Binding of a helical minibinder to oak accelerated cell death 6

The starting design was a 71-residue minibinder, modelled with two helices lying against a largely helical surface of Protein accelerated cell death 6 from Quercus. All structures and binding outcomes described here were estimated by computation, and none was measured.

Target sequence: MDVGLFNAAISGNDSFFEEIGGVNLNLKQVTRRGNSVLHVAAKSGKVQIMKKVLDSQPSLLYMENCKGNTALHIAASLGHVDMTKRLISCAKDQEAAVKNLLLRKINLGKNTALHEAIRNDHYDIVELLIREDPELASFTNNALESPLFLAY

Starting binder sequence: SHASDALYLLLLRIRAKLRSLEKEERSGDSDDPEELAEAIRRLRNLMDLIREVMREERRRRRRRDDDSSDS

In silico complex, binder last:
Amino acid sequence: MDVGLFNAAISGNDSFFEEIGGVNLNLKQVTRRGNSVLHVAAKSGKVQIMKKVLDSQPSLLYMENCKGNTALHIAASLGHVDMTKRLISCAKDQEAAVKNLLLRKINLGKNTALHEAIRNDHYDIVELLIREDPELASFTNNALESPLFLAY
Amino acid sequence: SHASDALYLLLLRIRAKLRSLEKEERSGDSDDPEELAEAIRRLRNLMDLIREVMREERRRRRRRDDDSSDS
């Protein structure tokens, strides 16, 4: 991945995209682990570049890294509430159906973003995701059926 | 139903977390008592949300059954 692009995602430097203007920058380029600029921003929790990146390349919302994670999985797993809200908002701006597809995507572990939030005890994100799509709760059975849960 | 079972299991998990936080609140030596009280309030609100989703799922099943024609 271009170092300038990577650094912009980590720091939230959205002026980087103004400096390159309409220059031929491939926003679909990935790190060695398959992380796009959007995955890197989700991991850092930096929302500032989101609009410019997604206006240019809307398909980044669905890109999966080497673990099958979208940016939403990463934000939910790490407890980045504002990033999670922004990703959902951006998906809704594209289409209502896009939001549902994003929320229901599973990674290679067969987990949705809701499973990641529950597993890591990010209940503010759990609330957010259930309010956006109440049907997501039917996908949480495998995480809730773990041996630790059954010990109640 | 399968969805109702999943929602019930999630409710149980959240209730266990809520009980843990309530025990911490009663012990009295939280580093940030206002933040702890807010976390407790948010979990109670989340439990209420889950209960409402379960009630709405039951209403949706009844409407589906009532609107259904015999095939």
């Amino acid at each position: 991945m271009d170092v300038g692009l990577f650094n912009a995602a980590i720091s939230g430097n959205d002026s980087f995209f103004e400096e390159i203007g309409g220059v031929n920058l491939n926003l679909k380029q990935v790190t060695r682990r398959g992380n796009s600029v959007l995955h890197v921003a989700a991991k850092s929790g930096k929302v500032q570049i989101m609009k410019k990146v997604l206006d240019s390349q809307p398909s980044l919302l669905y890109m999966e890294n080497c673990k099958g994670n979208t940016a939403l999985h990463i934000a939910a797993s790490l407890g980045h509430v504002d990033m999670t809200k922004r990703l959902i908002s951006c998906a809704k701006d594209q289409e209502a159906a896009v939001k549902n597809l994003l929320l229901r995507k599973i990674n290679l572990g067969k987990n949705t973003a809701l499973h990641e939030a529950i597993r890591n005890d990010h209940y503010d994100i759990v609330e957010l995701l259930i309010r956006e799509d109440p049907e997501l709760a039917s996908f949480t059975n495998n995480a809730l059926e773990s041996p630790l849960f059954l010990a109640y | 139903s399968h969805a109702s079972d999943a929602l019930y299991l999630l409710l149980l998990r959240i209730r266990a977390k809520l009980r843990s936080l309530e025990k911490e609140e009663r012990s009295g030596d939280s580093d940030d008592p206002e933040e702890l009280a807010e976390a407790i309030r948010r979990l109670r609100n989340l439990m209420d949300l889950i209960r409402e989703v379960m009630r709405e799922e039951r209403r949706r099943r009844r409407r589906r059954d009532d609107d259904s024609s015999d095939s």

On the binder's first helix, Ala6, Leu7, Leu9 and Leu10 rested against target Ser138, Ala137, Phe149 and Ile118, respectively. Binder Arg13 lay against target Ile118, hydrogen-bonded to its backbone and to Tyr123, and formed a salt bridge with Asp121. Binder Ile14 and Lys17 also met target Tyr123.

From the second helix, Leu43 touched the same tyrosine, while Leu46, Leu49 and Val53 ran along target Tyr123, Val126, Glu127, Ile130, Arg131 and Pro134. Target Glu135 paired with binder Arg60 but also lay near the like charge of binder Glu57.

Each trial introduced mutations into the best design so far, called the parent, which was replaced only when a variant was predicted to bind better.

1. In the Leu10Arg/Arg60Lys variant, the binder's predicted hold on the target was far weaker. Leu10 had rested on target Ile118, and Arg60 had paired with target Glu135, but the variant could not be placed reliably. Lysine retains a positive charge, whereas arginine at position 10 brings one to a hydrophobic contact. The latter was therefore the likelier cause, although the two were not separated.

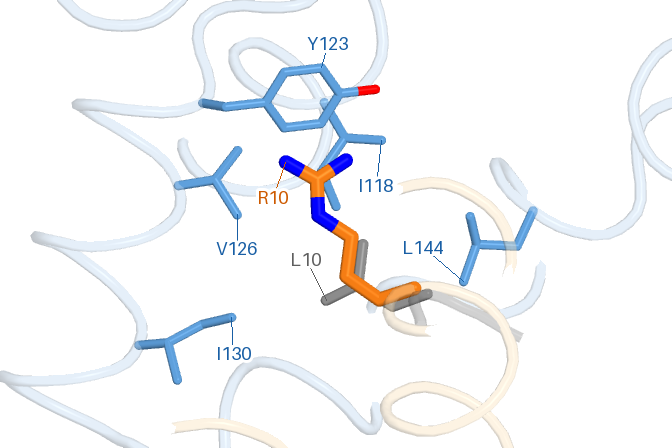
Leu10Arg near target Ile118, Val126 and Ile130, with the variant laid onto the parent's pose and, as in all close-ups, the old side chain gray, the new one orange and target residues blue. The close-ups each come from a single predicted structure, whose polar contacts are dashed; a bond that most other predictions lack is treated as absent in the text.

2. When Arg13Glu was compared with the parent, predicted binding favoured the parent by a wide margin. No dependable binding arrangement emerged. Glutamate is shorter than arginine, cannot donate the hydrogen bonds made to the target's Ile118 backbone and Tyr123, and would repel target Asp121. This single mutation suggested that the site needs arginine's reach, hydrogen bonding or charge.

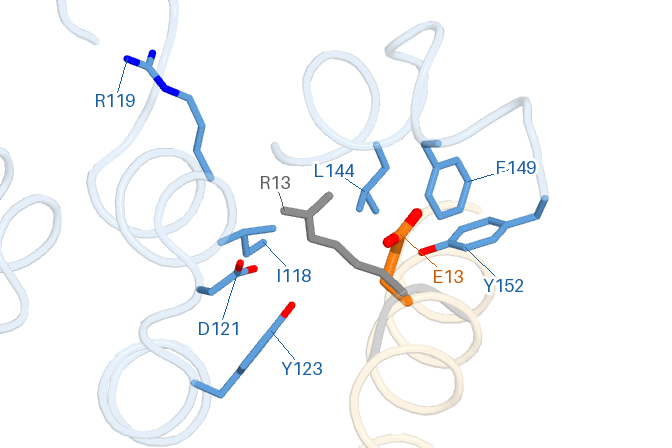
Arg13Glu near target Ile118, Asp121 and Tyr123, with the variant laid onto the parent's pose.

3. With Arg13Met/Leu49Trp, recognition of the target was expected to deteriorate sharply. The variant's position on the target was uncertain. Methionine could mimic the nonpolar stem of Arg13 but not its polar tip, while tryptophan added considerable bulk where Leu49 had fitted against target Ile130 and Arg131. Either change could have been responsible.

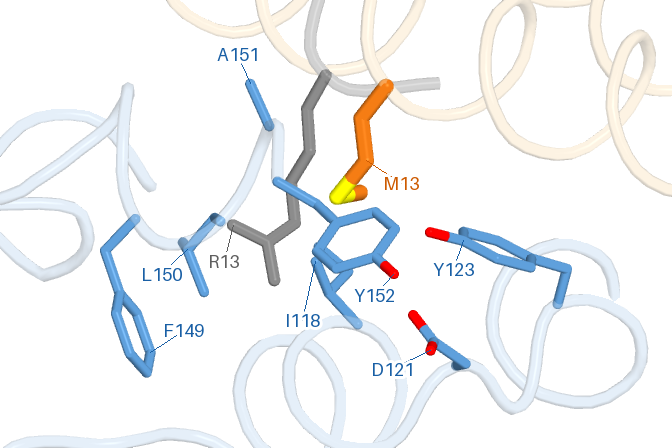
Arg13Met near target Ile118, Asp121 and Tyr123.

4. The Ile14Lys variant was predicted to bind far less avidly than the parent. Ile14 had lain against target Tyr123, and without it no credible complex was obtained. A flexible, charged lysine probably made a poor substitute for a compact hydrophobic group beside the ring, and may also have disturbed packing between the binder's helices.

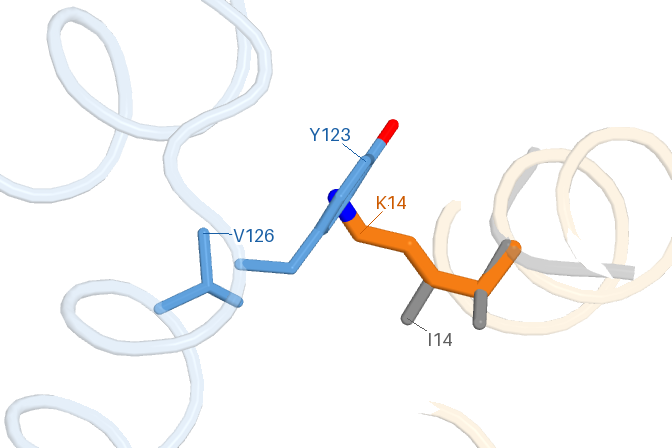
Ile14Lys near target Tyr123 and Val126, with the variant laid onto the parent's pose.

5. Under Ala39Asn, the computed interaction with the target was essentially unaffected. Neither alanine nor asparagine at this second-helix position made a lasting contact, so the added amide apparently had nothing to engage in this pose. The starting design remained the parent.

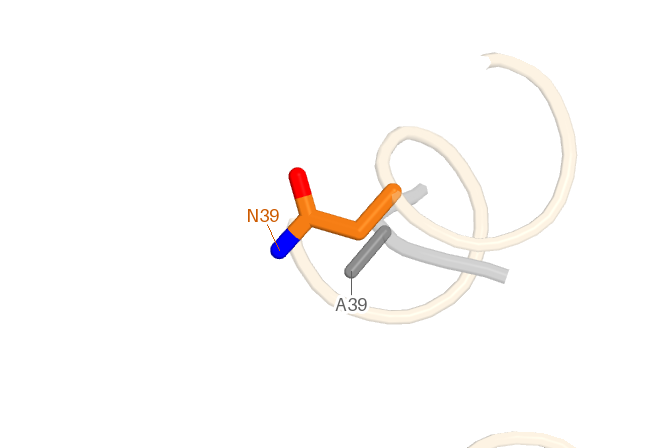
Ala39Asn, with no target residue close enough to be drawn.

6. In the Leu10Phe variant, the modelled hold on the target was stronger. Leucine had contacted only target Ile118, whereas phenylalanine also reached Asp121, Tyr123 and Val126, suggesting that the larger ring filled available space. The binder shifted, bringing its Ala6 against target Leu144 and its Arg42 into a salt bridge with target Glu127. In exchange, binder Leu9 left target Phe149, and Arg13 lost its packing on Ile118 and its hydrogen bond to Tyr123. This variant became the parent.

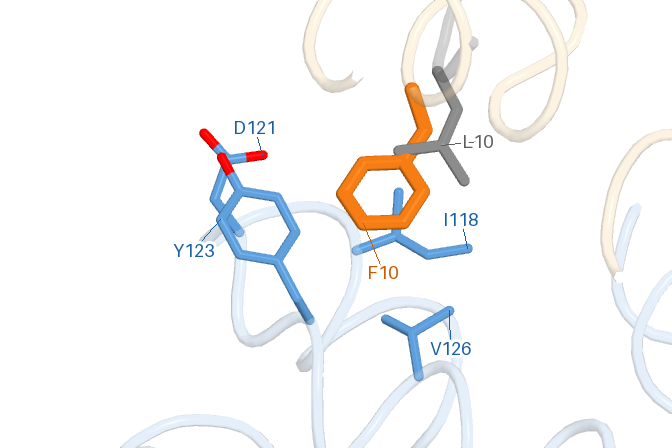
Leu10Phe among target Ile118, Asp121, Tyr123 and Val126, with the old binder laid onto the new pose.

7. Between Arg42His/Leu46Ile and the parent, the predicted advantage went to the variant. Arg42 had formed salt bridges with target Asp124 and Glu127; histidine instead lay against Tyr123 and Asp124 and hydrogen-bonded to Glu127. Ile46 kept leucine's contacts with target Tyr123 and Glu127 and added Val126. The pose moved again: binder Asn45 engaged Glu127, Phe10 traded Asp121 and Tyr123 for Ile130, and Ala6 left Leu144. A closer fit may have outweighed the lost salt bridges, but neither mutation could be credited alone. Both were carried forward.

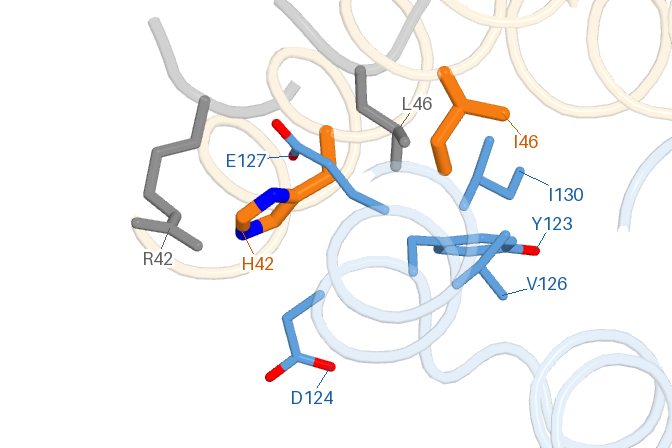
Arg42His and Leu46Ile beside target Tyr123, Asp124, Val126 and Glu127.

8. With Leu9Tyr/Phe10Met/Arg13Ile/Ile46His, predicted recognition of the target deteriorated severely. No convincing pose was found. Leu9 had lacked a steady partner, but Phe10 had occupied a hydrophobic patch of target Ile118, Ile130, Ala137 and Leu144, with Arg13 alongside on Ile118 and Leu144. Removing the ring, shortening residue 13 and placing polar histidine against target Val126 could each have contributed.

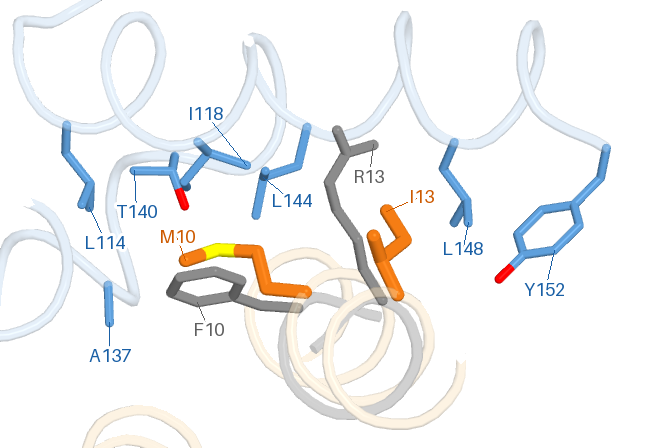
Phe10Met and Arg13Ile near target Ile118, Ala137 and Leu144, with the variant laid onto the parent's pose.

9. The Ala3Glu variant was expected to bind about as well as the parent. Ala3, near the start of the first helix, had no regular partner, and glutamate only grazed target Ser138. Its charge probably stayed mostly in solvent. The mutation was not retained.

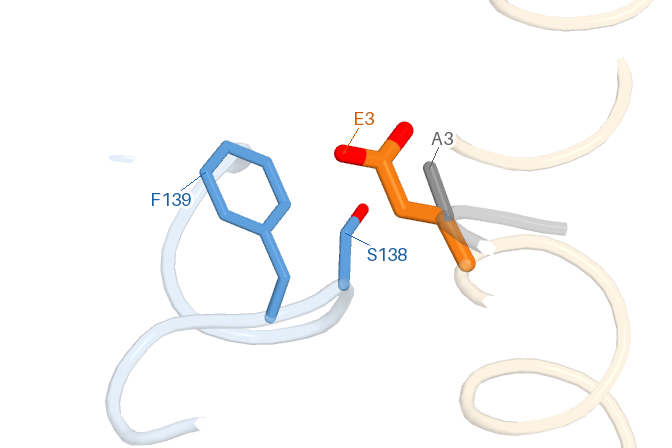
Ala3Glu near target Ser138 and Phe139.

10. Under Leu21His/Glu57Val, interaction with the target was strongly disfavoured in the prediction. Residue 21 made no steady contact before or after, and Val57 merely brushed target Ala137 and Ser138, where Glu57 had been free. The binder nevertheless moved. Its Leu7 gained target Ile118 and its Phe10 exchanged Ile130 for Tyr123 and Val126, while His42 left Tyr123 and Asn45 lost its hydrogen bond to Glu127. This rearrangement may have been costly, though the mutated residues' own contacts did not explain it.

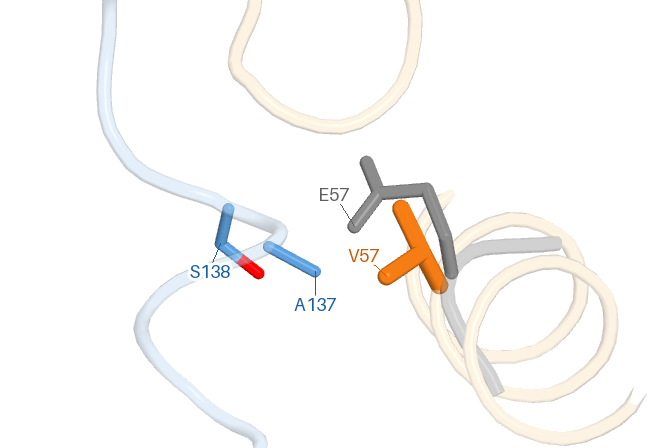
Glu57Val near target Ala137 and Ser138, with the old binder laid onto the new pose.

11. In the Leu9Phe/Phe10Val variant, the computed hold on the target was much weaker. The complex was poorly defined. The aromatic ring had in effect moved to position 9, which lacked a steady contact in the parent. Valine was probably too short to span target Ile118, Ile130 and Ala137 as Phe10 had, though it was not tested alone.

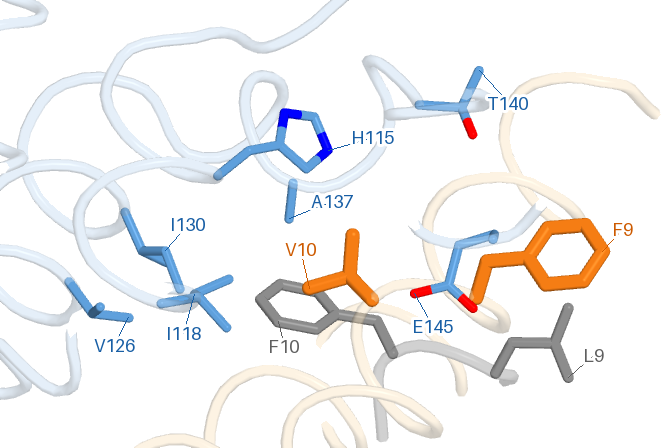
Leu9Phe and Phe10Val near target Ile118, Ile130 and Ala137.

12. Set against Arg13Leu/Lys17Leu, the parent had a large advantage in predicted binding. The variant found no well-defined seat. Arg13 had lain on target Ile118 and Leu144, while Lys17 had paired with target Asp121 and touched Tyr123. Leucines preserved nonpolar surface but removed both positive charges near the aspartate, suggesting that hydrophobicity alone was insufficient here.

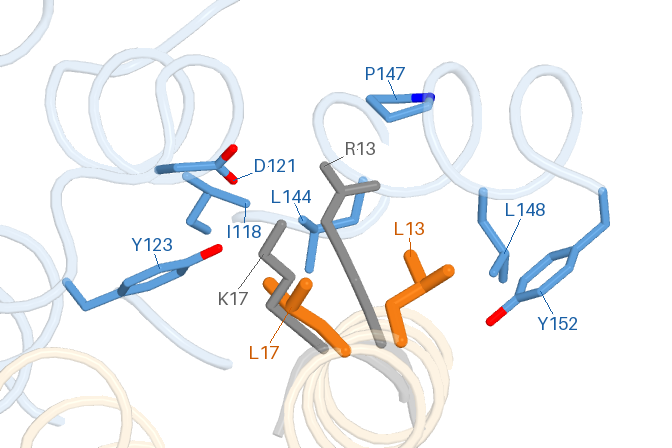
Arg13Leu and Lys17Leu near target Ile118, Asp121 and Tyr123, with the variant laid onto the parent's pose.

13. With Arg13Asp/Lys17Phe/His42Tyr/Ile46Trp, recognition was expected to deteriorate greatly. No reliable arrangement remained. The first two mutations added a negative charge and removed the salt-bridge partner of target Asp121. The others put larger rings where His42 and Ile46 had fitted against target Tyr123 and Glu127. Repulsion and crowding were both plausible, and could not be distinguished.

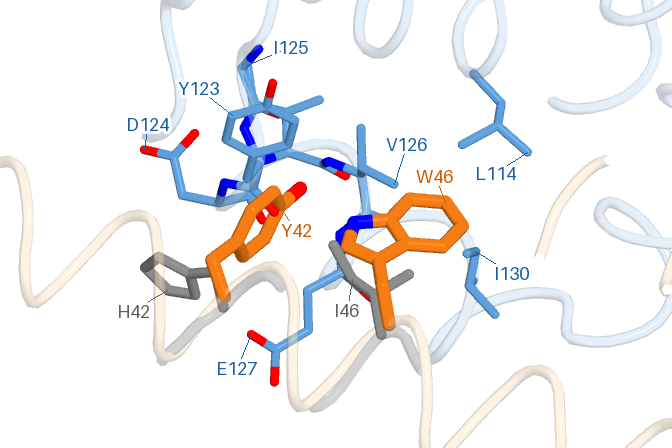
His42Tyr and Ile46Trp near target Tyr123, Val126 and Glu127, with the variant laid onto the parent's pose.

14. The Leu7Phe/Phe10Ser/Leu12Met/Leu43Arg variant was predicted to bind much less avidly than the parent. Its placement was unresolved. Small, polar serine would leave the patch under Phe10 uncovered, and arginine brought charge to the contact between Leu43 and target Tyr123. Phe7 also added bulk beside target Ala137 and Ser138, whereas Leu12 had no steady contact to lose. The blame could not be assigned to one mutation.

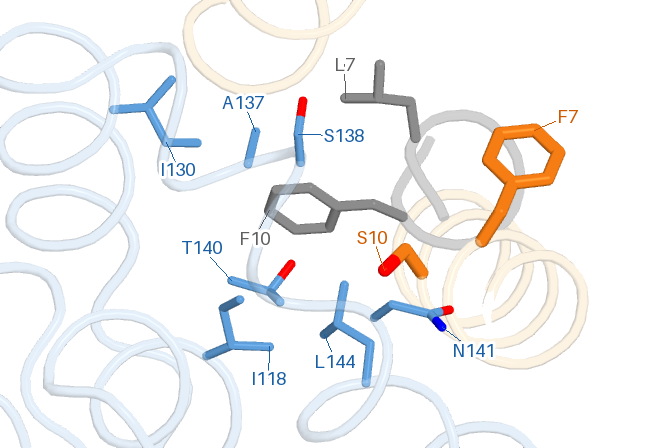
Leu7Phe and Phe10Ser near target Ile118, Ile130, Ala137 and Ser138, with the variant laid onto the parent's pose.

15. Under Ile46Tyr/Leu49Glu, the modelled interaction was heavily disfavoured. The variant could not be positioned with any certainty. Tyrosine may have crowded the space Ile46 occupied among target Tyr123, Val126 and Glu127. Glutamate at 49 might in principle pair with target Arg131, but it replaced the leucine covering hydrophobic Ile130 and brought another acid near Glu127.

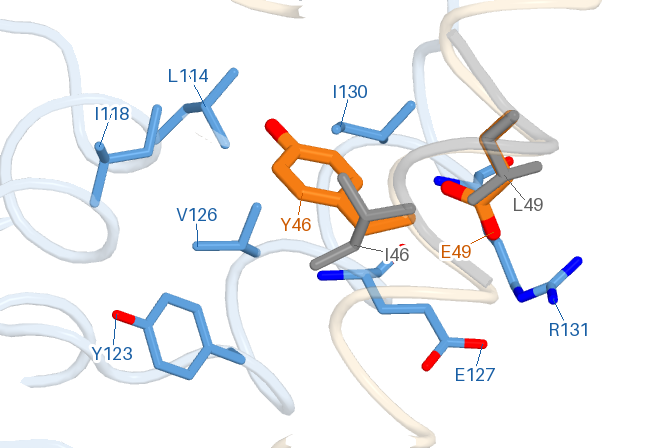
Ile46Tyr and Leu49Glu near target Tyr123, Glu127, Ile130 and Arg131, with the variant laid onto the parent's pose.

16. In the Asp5Ala/Leu21His/Ala39Asn/Val53Arg variant, the predicted hold on the target was stronger. Arg53 kept valine's contact with target Pro134, and added a hydrogen bond to its backbone and a salt bridge with Glu135. His21 and Asn39 both met target Tyr123, which neither their predecessors nor the same mutations in trials 10 and 5 had done. Residue 5 stayed clear of the target, while binder Ala6 gained target Ser138. Arg53 offered an attractive explanation, but its effect was not isolated. All four mutations passed into the new parent.

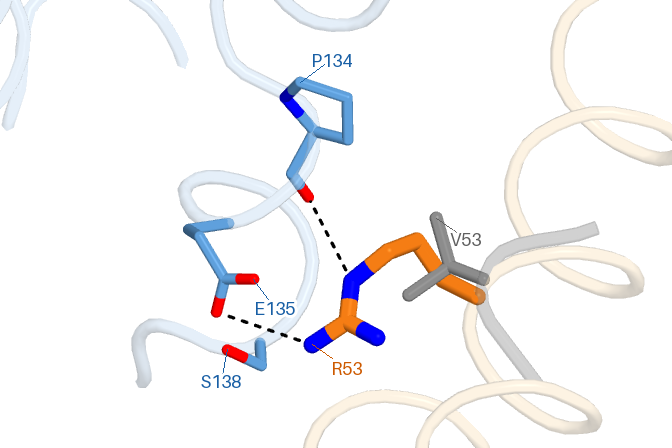
Val53Arg beside target Pro134, Glu135 and Ser138.

17. Leu9Tyr and the parent were roughly tied in predicted binding. Leu9 touched target Phe149 in this parent, whereas tyrosine made no persistent contact. Losing that contact at no evident cost suggested that it contributed little. Leucine was kept.

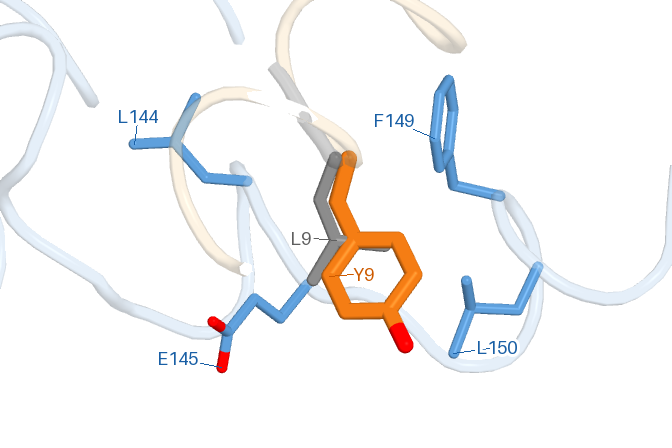
Leu9Tyr near target Leu144 and Phe149.

18. With Arg13Glu/Asn45Glu/Leu49Lys/Arg60Gln, computed recognition of the target fell steeply. No trustworthy complex was obtained. Arg13 had by now lain against target Ile118 and Phe149 and hydrogen-bonded to the backbone of Ala143, a bond glutamate could not donate. Glu45 would face target Glu127, Lys49 would approach target Arg131, and Gln60 gave up the salt bridge with Glu135. All were plausible liabilities, but only Arg13Glu had proved damaging alone, in the starting design.

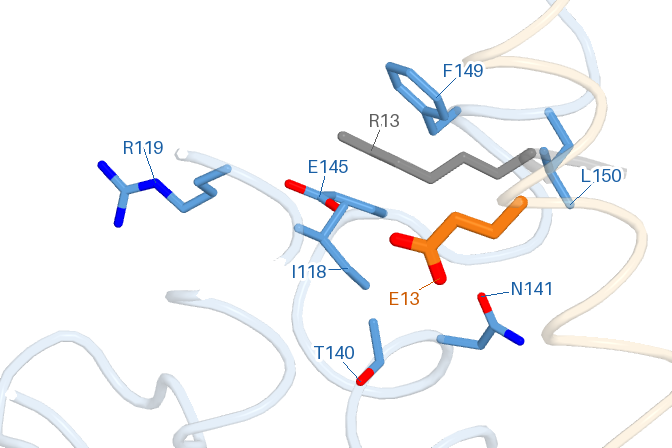
Arg13Glu near target Ile118, Arg119 and Phe149.

19. The Asp70Ser variant was expected to bind about as avidly as the parent. Neither residue, at the binder's C-terminal end, made a sustained contact with the target, so the lost charge apparently mattered little. The parent was retained.

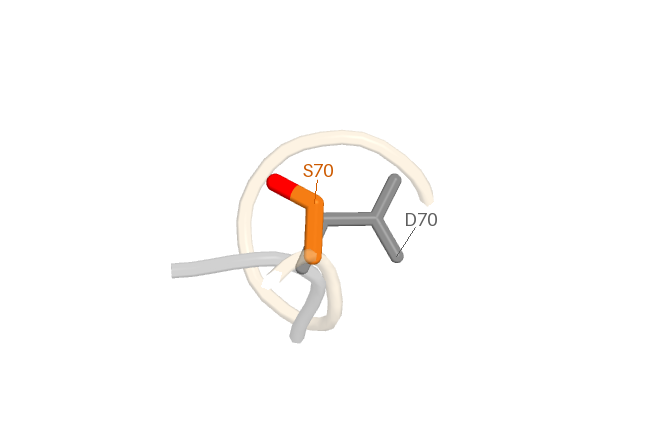
Asp70Ser, with no target residue near enough to be shown.

The best design overall was that of trial 16, which carried Asp5Ala/Leu10Phe/Leu21His/Ala39Asn/Arg42His/Leu46Ile/Val53Arg. Its interface was modelled with confidence, and it was predicted to bind far better than the starting design.

Final binder sequence: SHASAALYLFLLRIRAKLRSHEKEERSGDSDDPEELAENIRHLRNIMDLIRERMREERRRRRRRDDDSSDS

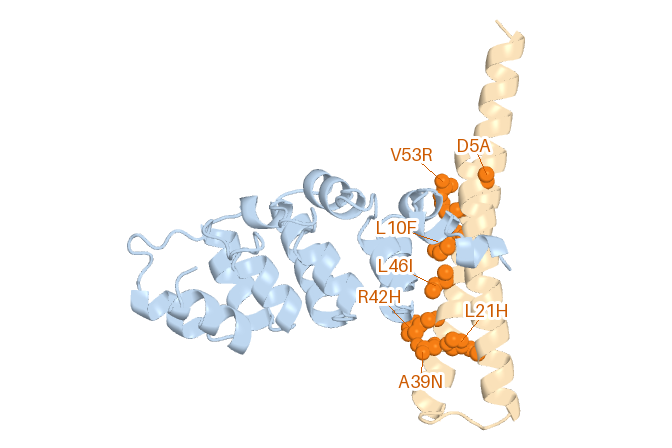
The whole final complex, with the target pale blue, the binder pale orange and the side chains that differ from the start shown as orange spheres.

For this target, the predictions favoured a hydrophobic centre bordered by matched polar groups. On the first helix, they favoured phenylalanine at binder position 10, over target Ile118, Ile130 and Ala137, together with Ile14 and a positive Lys17 opposite target Asp121. Arg13 changed partners as the pose evolved, yet every variant lacking it fared much worse.

On the second helix, the preferred designs had medium-sized aliphatic residues at 43, 46 and 49, along target Tyr123, Val126 and Ile130. His42 and Asn45 supplied hydrogen bonds to target Glu127, Arg53 and Arg60 complemented Glu135, and Asn39 joined first-helix His21 against Tyr123. Positions 3, 9 and 70 tolerated the single changes tried.

The predictions argued most directly against an acid at binder position 13 and lysine at 14. With less certainty, because the mutations came in groups, they also discouraged small or charged residues at 10, large rings at 46 and 49, and charges at 43 and 49.